# Side-chain replacements in a minibinder against a DUF3617 protein

The target was a DUF3617 domain-containing protein from Burkholderiales.

Target sequence: MHPPTFAGRVFAAAVALAAPLCAQADSFNAKPGAWETTTVIVTTGNPMPDAMLAKMPASMRARYEQSMAARSGKPSTGVSKVCLTAKDFDQNRWLKMEDEDDKEDNCAKKTDKVIFKSASKLTLERVCSASYVQTALMTVEAQGPERIVSSVDITNAGSRGKVHMDTASRWLGASCAGIQ

Starting binder sequence: MRFESFPFRFFGRVAQELAQQAVEDFLKRYPDFDGEDRAYLEEIRRLLEKGKSPDAFYLLLILYYLL

This is the structural model for those sequences.
Amino acid sequence: MHPPTFAGRVFAAAVALAAPLCAQADSFNAKPGAWETTTVIVTTGNPMPDAMLAKMPASMRARYEQSMAARSGKPSTGVSKVCLTAKDFDQNRWLKMEDEDDKEDNCAKKTDKVIFKSASKLTLERVCSASYVQTALMTVEAQGPERIVSSVDITNAGSRGKVHMDTASRWLGASCAGIQ
Amino acid sequence: MRFESFPFRFFGRVAQELAQQAVEDFLKRYPDFDGEDRAYLEEIRRLLEKGKSPDAFYLLLILYYLL
């Protein structure tokens, strides 16, 4: 009769493996630190819902509508620097948000649908519908640990407008000194 | 209370920085901008600094780049 001691050692090894797999499997494959992101935004039509436009001061609404008429279909580019931590890359980390004053938040009623998820790519669809229907289709992809590309497509019911946003991010280093 | 998944946290951080830069640049270009319109932009900046409502945040970002 073979001693069960060999089977007991196999069981102990299996227990040891469970803890690291949870942490590693759920982390997005990108380095923490300082990141420079180039963003290109294209809008078509009027993507602002009428209910939100009605809440704007009249002069701000007039500026928005004039700018929309002039810039529809034209790309706008911005560059930003952000500090991203290991917690930011944890794909299963759910962070509570303080929403005490969120009575008019359209995403007070929302659904999220994970379309694709891996260590290097996440595609998610969000529908927000408390006041008006907004659908956001988001993809974030790591192209190695020092490059991130992403896209967002936003459509708003009642406005017939769209937003498309592309980003390309490059890692600058581990230190976030001078970035906030 | 809401919980944010990774794609919204990532885009939220990028969009917040872009929107804050855009509001700051606007107020620097128009230093005599005041009254209720300025109060409105200051409140948007305050909401962006608090990270409130990522989807409304994207709409504020779009609005700001189109001004």

All structures and outcomes here were predicted by computation, and none was checked by experiment.

## Trial 1

When Pro7→Val/Phe26→Glu was tried, predicted binding dropped sharply. Binder Pro7 had nestled against target Leu122, Leu124, Met138 and Val140, while Phe26, also in helix 1, only grazed the target. Disturbing the proline's hydrophobic seat may have mattered, but the variant could not be placed reliably. The starting design remained the template, the best design so far.

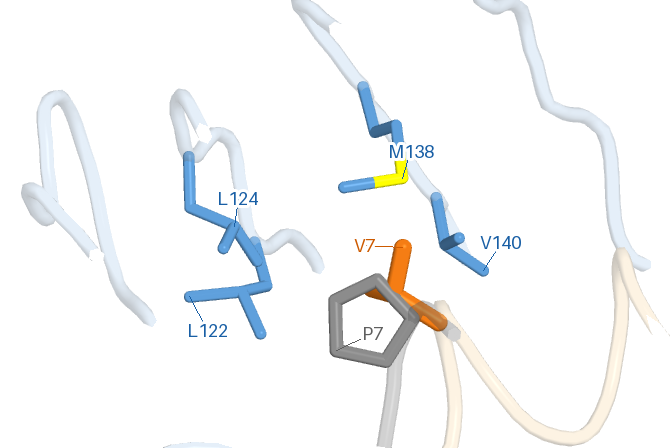
Pro7→Val, with the old side chain gray, the new one orange, and target Leu122, Leu124, Met138 and Val140 blue. Each close-up shows one of several predicted models, with close polar atoms joined by dashes; the text follows the consensus of the predictions, so the two can differ.

## Trial 2

The binder bearing Glu36→His/Asp37→Glu was predicted to engage the target less tightly than the template. Both new helix 2 residues rested on target Pro57, and position 37 kept its hydrogen bond to target Ser59. These contacts did not explain the decline.

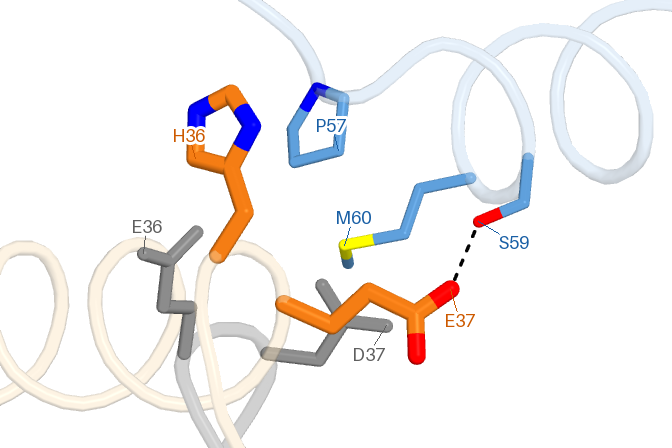
Glu36→His/Asp37→Glu beside target Pro57, Ser59 and Met60.

## Trial 3

With Tyr58→His/Leu67→Ala, the modelled interface was about as good as the template's, and the template stayed. Binder position 58 traded a glancing contact with target Ile154 for one with Met52, and the terminal alanine merely brushed target Arg71.

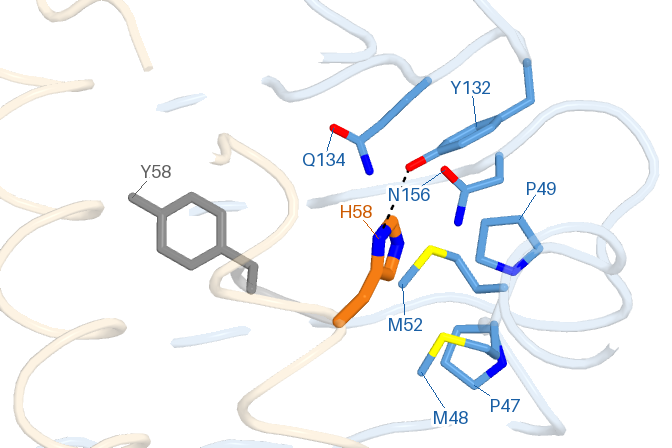
Tyr58→His, overlaid on the new pose, near target Met48, Met52 and Tyr132.

## Trial 4

For Phe6→Met/Glu17→Phe, the computed verdict was destabilizing for binding. Binder Phe6 had lain against target Phe28, Asp88, Phe89 and Val140, whereas methionine found no stable partner, and the pose shifted. Binder Phe17 met target Ser80, perhaps poor compensation for the lost aromatic packing.

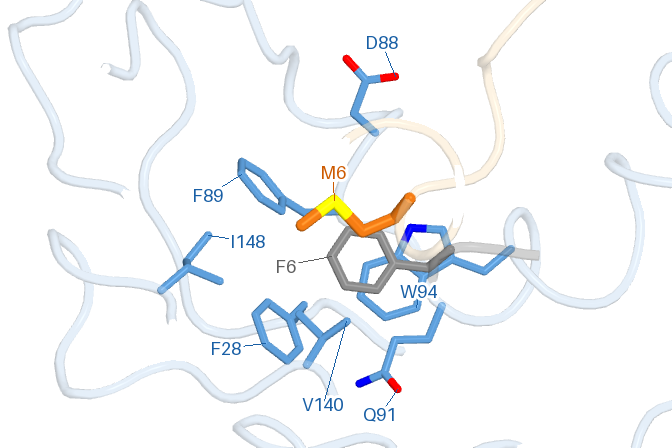
Phe6→Met among target Phe28, Asp88, Phe89 and Val140.

## Trial 5

Phe11→Tyr/Leu41→Phe made a looser binder than the template in the prediction. Binder Tyr11 hydrogen-bonded to target Ser150 and Ser151 but lost phenylalanine's contact with target Met138. Position 41 stayed on target Met60. The pose moved, suggesting that the added hydroxyl or the bulkier ring fitted awkwardly.

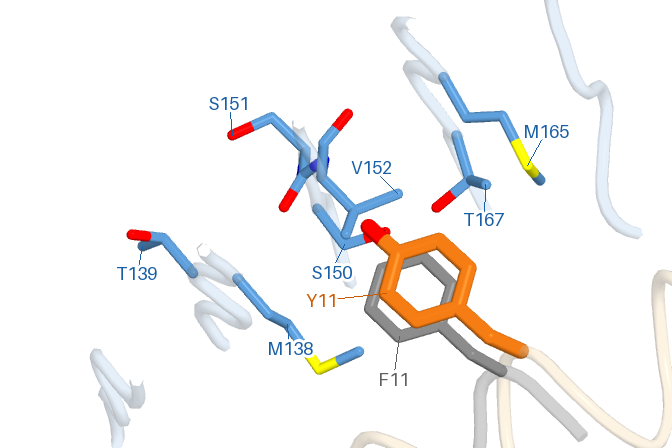
Phe11→Tyr near target Met138, Ser150, Ser151 and Val152.

## Trial 6

Leu41→Gly/Ile62→Val was tried, and modelled binding dropped. Glycine gave up leucine's contact with target Met60 and may have loosened helix 2. The binder shifted, and neither residue at position 62 made a lasting contact.

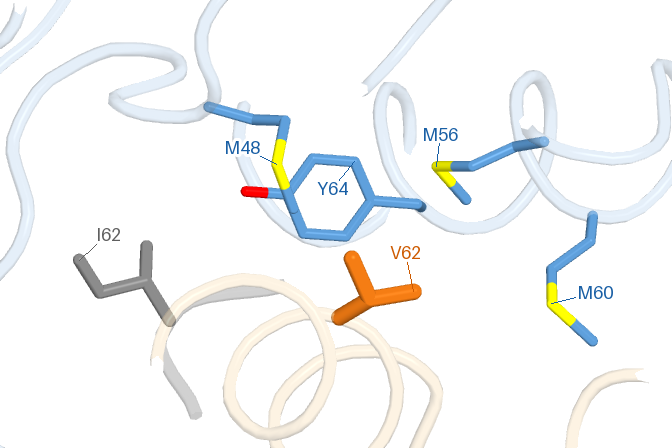
Ile62→Val, overlaid on the new pose, near target Met48, Met56, Met60 and Tyr64.

## Trial 7

The binder carrying Gln21→Glu/Tyr65→Ala was expected to hold the target less tightly than the template. Position 21 lost its faint contacts with target Val79 and Ser80. Binder Ala65 settled on target Tyr64 while binder Leu66 left it, an exchange that offered no clear explanation.

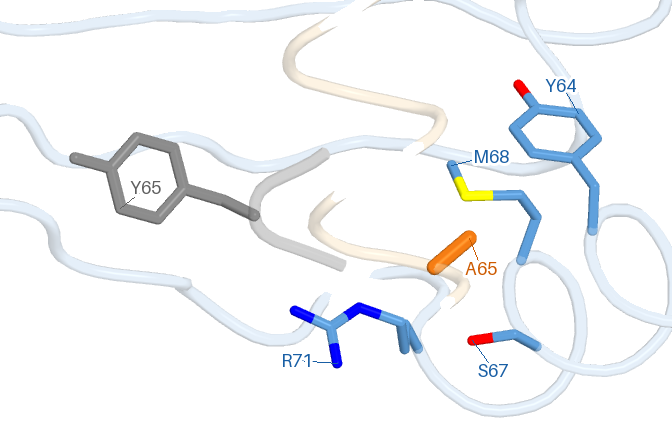
Tyr65→Ala, overlaid on the new pose, near target Tyr64, Ser67, Met68 and Arg71.

## Trial 8

The predicted interface for Arg13→Phe/Phe26→Gln was worse than the template's. Binder Arg13 had formed a salt bridge with target Asp88 and a hydrogen bond to the Cys83 backbone. Phenylalanine could supply neither and leaned on target Val82. That loss plausibly outweighed binder Gln26's new hydrogen bond to target Arg63.

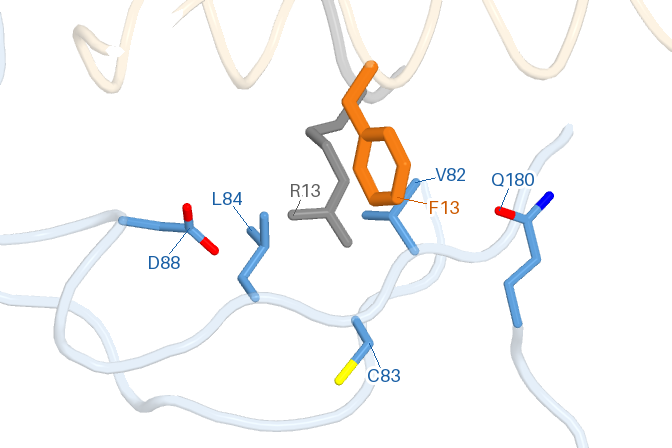
Arg13→Phe beside target Val82, Cys83 and Asp88.

## Trial 9

Arg9→Glu/Phe57→Met was computed to stabilize binding, and this variant became the template. In helix 3, Phe57 had lacked a stable partner, but flexible methionine reached hydrophobic target Ile154 and Met165. Binder Gln21 also gained a hydrogen bond to the target's Val79 backbone. Position 9 left target Leu95 and put a negative charge near target Asp88, so methionine looked the likelier contributor, although neither replacement was tested alone.

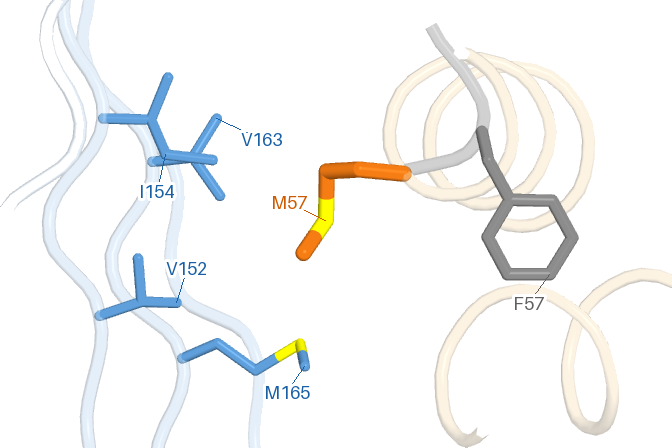
Phe57→Met, overlaid on the new pose, near target Val152, Ile154, Val163 and Met165.

## Trial 10

Glu36→Arg/Leu60→Ala gave a far looser predicted binder than the template. Alanine lost leucine's contact with target Ile41, and binder Met57 came away from target Ile154 and Met165. Arginine only skimmed target Pro57, where glutamate had rested. Weakened hydrophobic packing along helix 3 was a plausible cause.

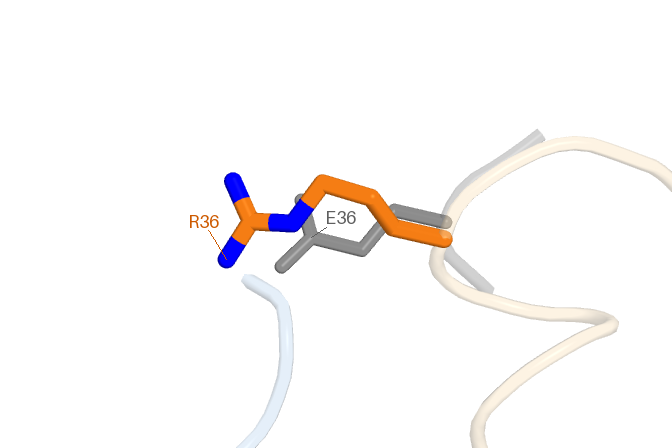
Glu36→Arg, overlaid on the new pose, with no target residue close enough to draw.

## Trial 11

When Phe8→Val/Tyr65→Glu was tried, modelled binding held about steady, and the template was retained. Valine preserved phenylalanine's contacts with target Arg126 and Met138. In this template, binder Tyr65 had hydrogen-bonded to target Thr43 and lain along a target helix, whereas glutamate only grazed target Arg71. The pose shifted, and the contacts left unclear why these losses cost so little.

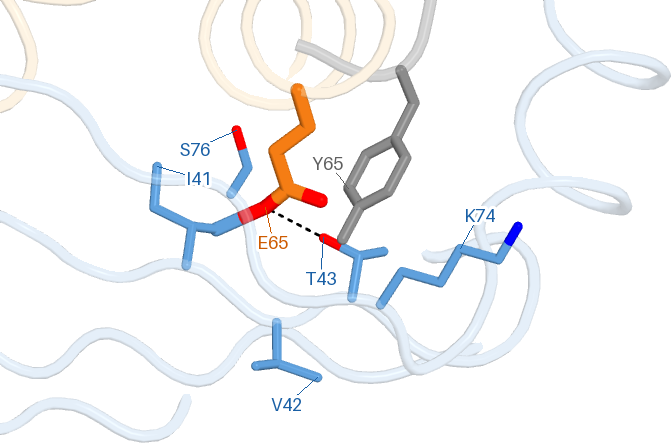
Tyr65→Glu, overlaid on the new pose, near target Ile41, Thr43 and Lys74.

## Trial 12

The binder bearing Phe8→Val/Pro54→Arg was predicted to engage the target more tightly than the template, and replaced it. Valine again met target Arg126 and Met138. Loop position 54 went from brushing target Asp105 to placing a positive charge near target Lys110, hardly an obvious benefit. The gain may have been indirect, since binder Phe3 now reached target Arg93 and binder Val14 reached target Met165. Neither replacement was isolated.

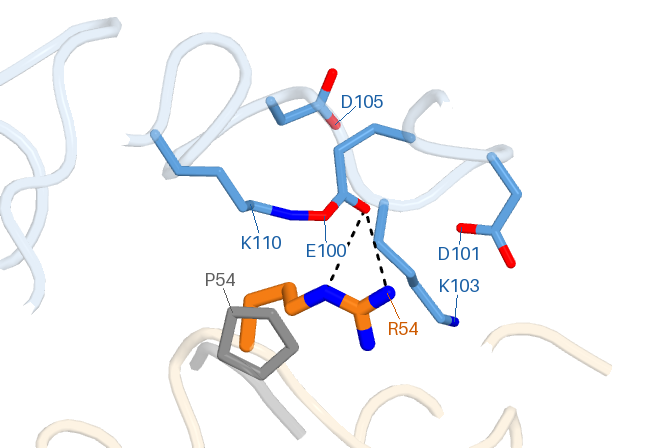
Pro54→Arg near target Glu100, Asp101, Asp105 and Lys110.

## Trial 13

With Tyr58→Asn/Leu60→Phe, the computed interface was worse than the template's. Unlike in the starting design, binder Tyr58 lay against target Met48, Pro49 and Tyr132 and hydrogen-bonded to target Gln134 and Asn156. The shorter asparagine made only fleeting contacts. Position 60 still met target Ile41, so losing tyrosine seemed the likelier cause.

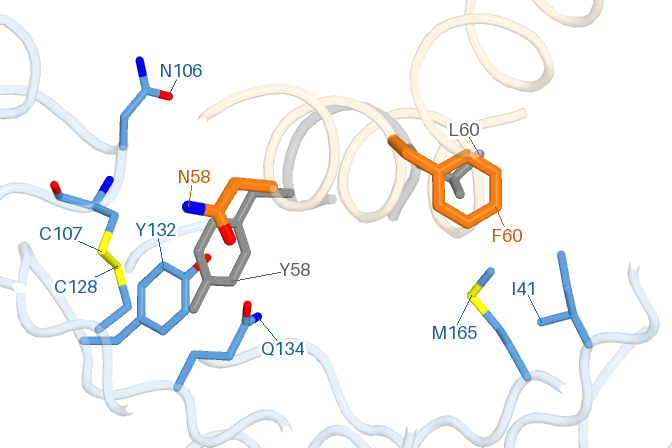
Tyr58→Asn/Leu60→Phe, overlaid on the new pose, near target Ile41, Tyr132 and Gln134.

## Trial 14

For Arg2→His/Leu18→Thr, the predicted verdict was strongly destabilizing for binding. Binder Arg2 had touched target Asp99, and binder Leu18 had covered target strand residues Thr39, Gly78, Val79 and Ser80. Threonine is smaller and less suited to helices, but without a dependable pose that explanation remained a guess.

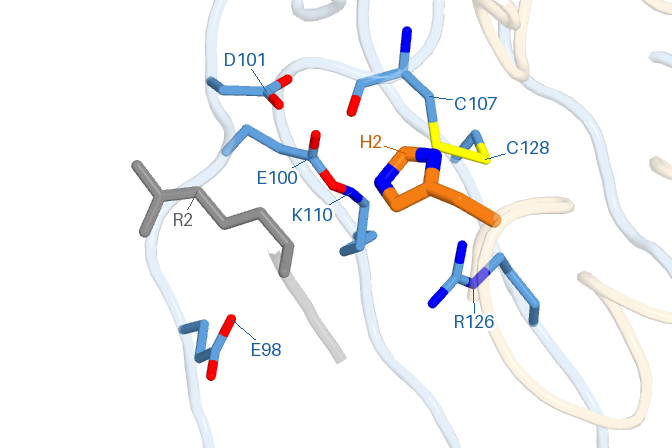
Arg2→His, overlaid on the earlier pose, near target Glu98, Glu100 and Asp101.

## Trial 15

Ser5→Pro/Val14→Ile made the modelled binder far looser than the template. Proline lost serine's contact with target Trp94, while isoleucine kept target Thr37 but lost Met165. Binder Glu4's salt bridge to target Arg126 also disappeared. Proline may have constrained the loop, or isoleucine may have crowded helix 1.

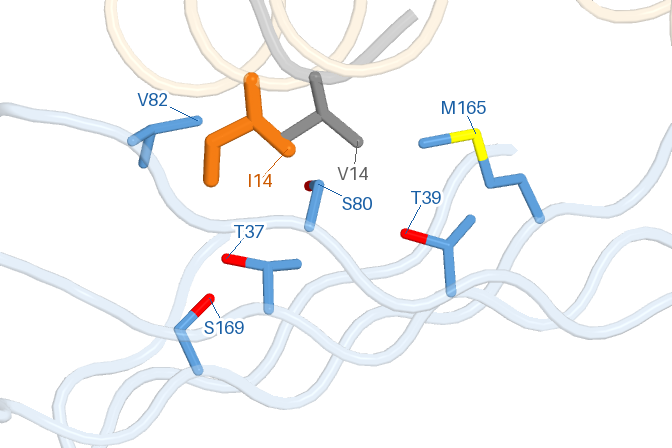
Val14→Ile among target Thr37, Thr39, Val82 and Met165.

## Trial 16

Glu4→Lys/Phe33→Leu was tried, and predicted binding stayed about level, leaving the template unchanged. The charge reversal removed salt bridges to target Lys110 and Arg126 but also relieved a like-charge approach to target Asp112. Binder Leu33 sat more firmly on target Met60 than phenylalanine had. Gains and losses possibly cancelled.

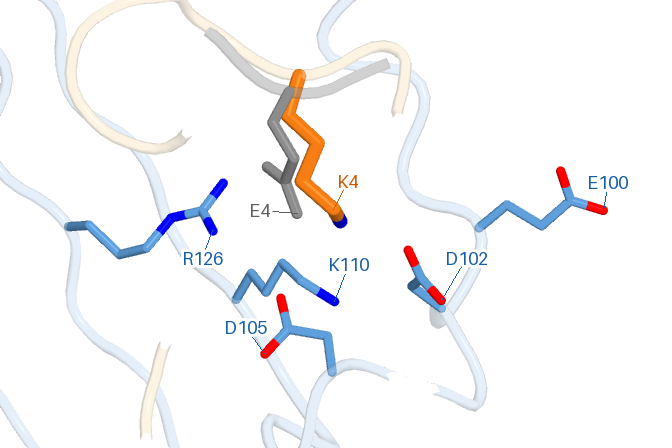
Glu4→Lys near target Glu100, Lys110 and Arg126.

## Trial 17

The binder carrying Glu9→Gln/Ile62→Lys was expected to grip the target far less tightly than the template. Glutamine removed the like charge beside target Asp88. Binder Ile62, however, had rested on target Met48 and Met56, and lysine scarcely reached the former. A charge probably suited that greasy patch poorly.

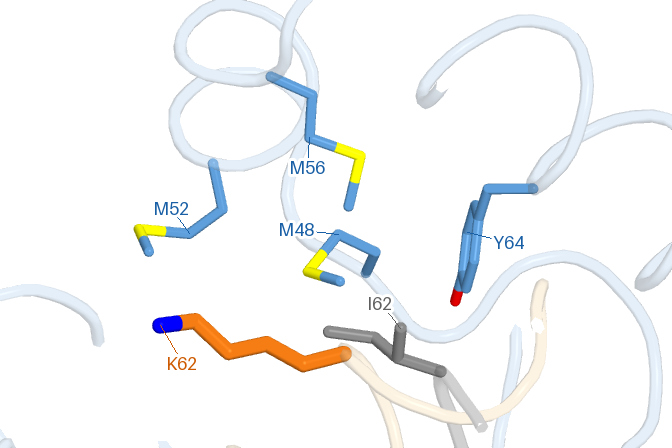
Ile62→Lys near target Met48, Met52, Met56 and Tyr64.

## Trial 18

The modelled interface for Arg2→Thr/Arg13→Tyr was far worse than the template's. The arginines had contacted target Asp99 and target Cys83 and Asp88, respectively. No trustworthy pose emerged, but the outcome echoed trials 8 and 14, suggesting that these positive charges complemented acidic target residues.

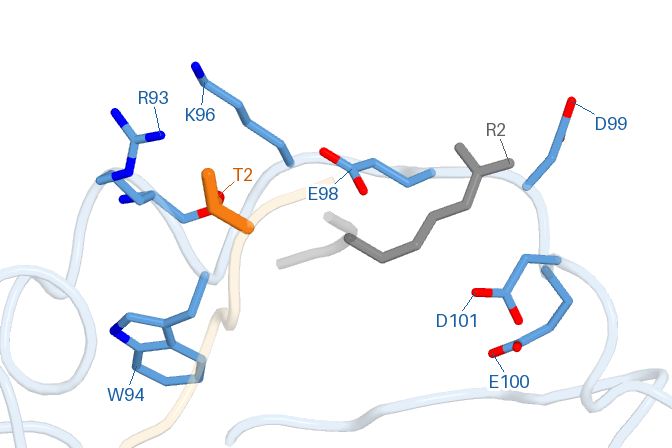
Arg2→Thr, overlaid on the earlier pose, near target Glu98, Asp99 and Glu100.

## The resulting design

The overall best design came from trial 12. It carried Phe8→Val/Arg9→Glu/Pro54→Arg/Phe57→Met and was predicted to bind far better than the start.

Final sequence: MRFESFPVEFFGRVAQELAQQAVEDFLKRYPDFDGEDRAYLEEIRRLLEKGKSRDAMYLLLILYYLL

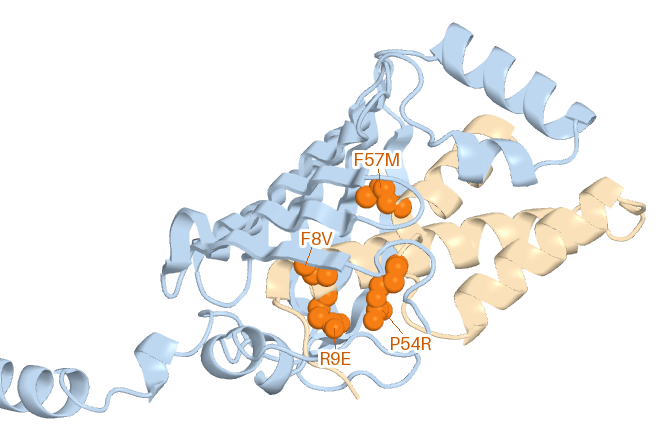
The final complex, with the target pale blue, the binder pale orange and the replaced side chains as orange spheres.

## What the predictions favored

The predictions favored a broad hydrophobic face with polar anchors, though paired replacements made each position's role an inference. On binder helix 1, that meant phenylalanine at 6 and 11, proline at 7, valine at 14 and leucine at 18, with Arg13 pairing with target Asp88. Valine sufficed at 8. Helix 2 offered Leu41 to target Met60. Helix 3 did best with flexible Met57, hydrogen-bonding Tyr58, and aliphatic Leu60 and Ile62.

Variants generally fared worse when they shrank well-packed nonpolar side chains at 41 or 60, put polarity at 11, 18 or 62, or removed arginine at 2 or 13. Binder positions 4 and 65 tolerated charge changes in the pairs tried. New hydrogen bonds did not guarantee better predicted binding, and nearby like charges did not rule it out, as both improvements brought such a pairing along with additional packing.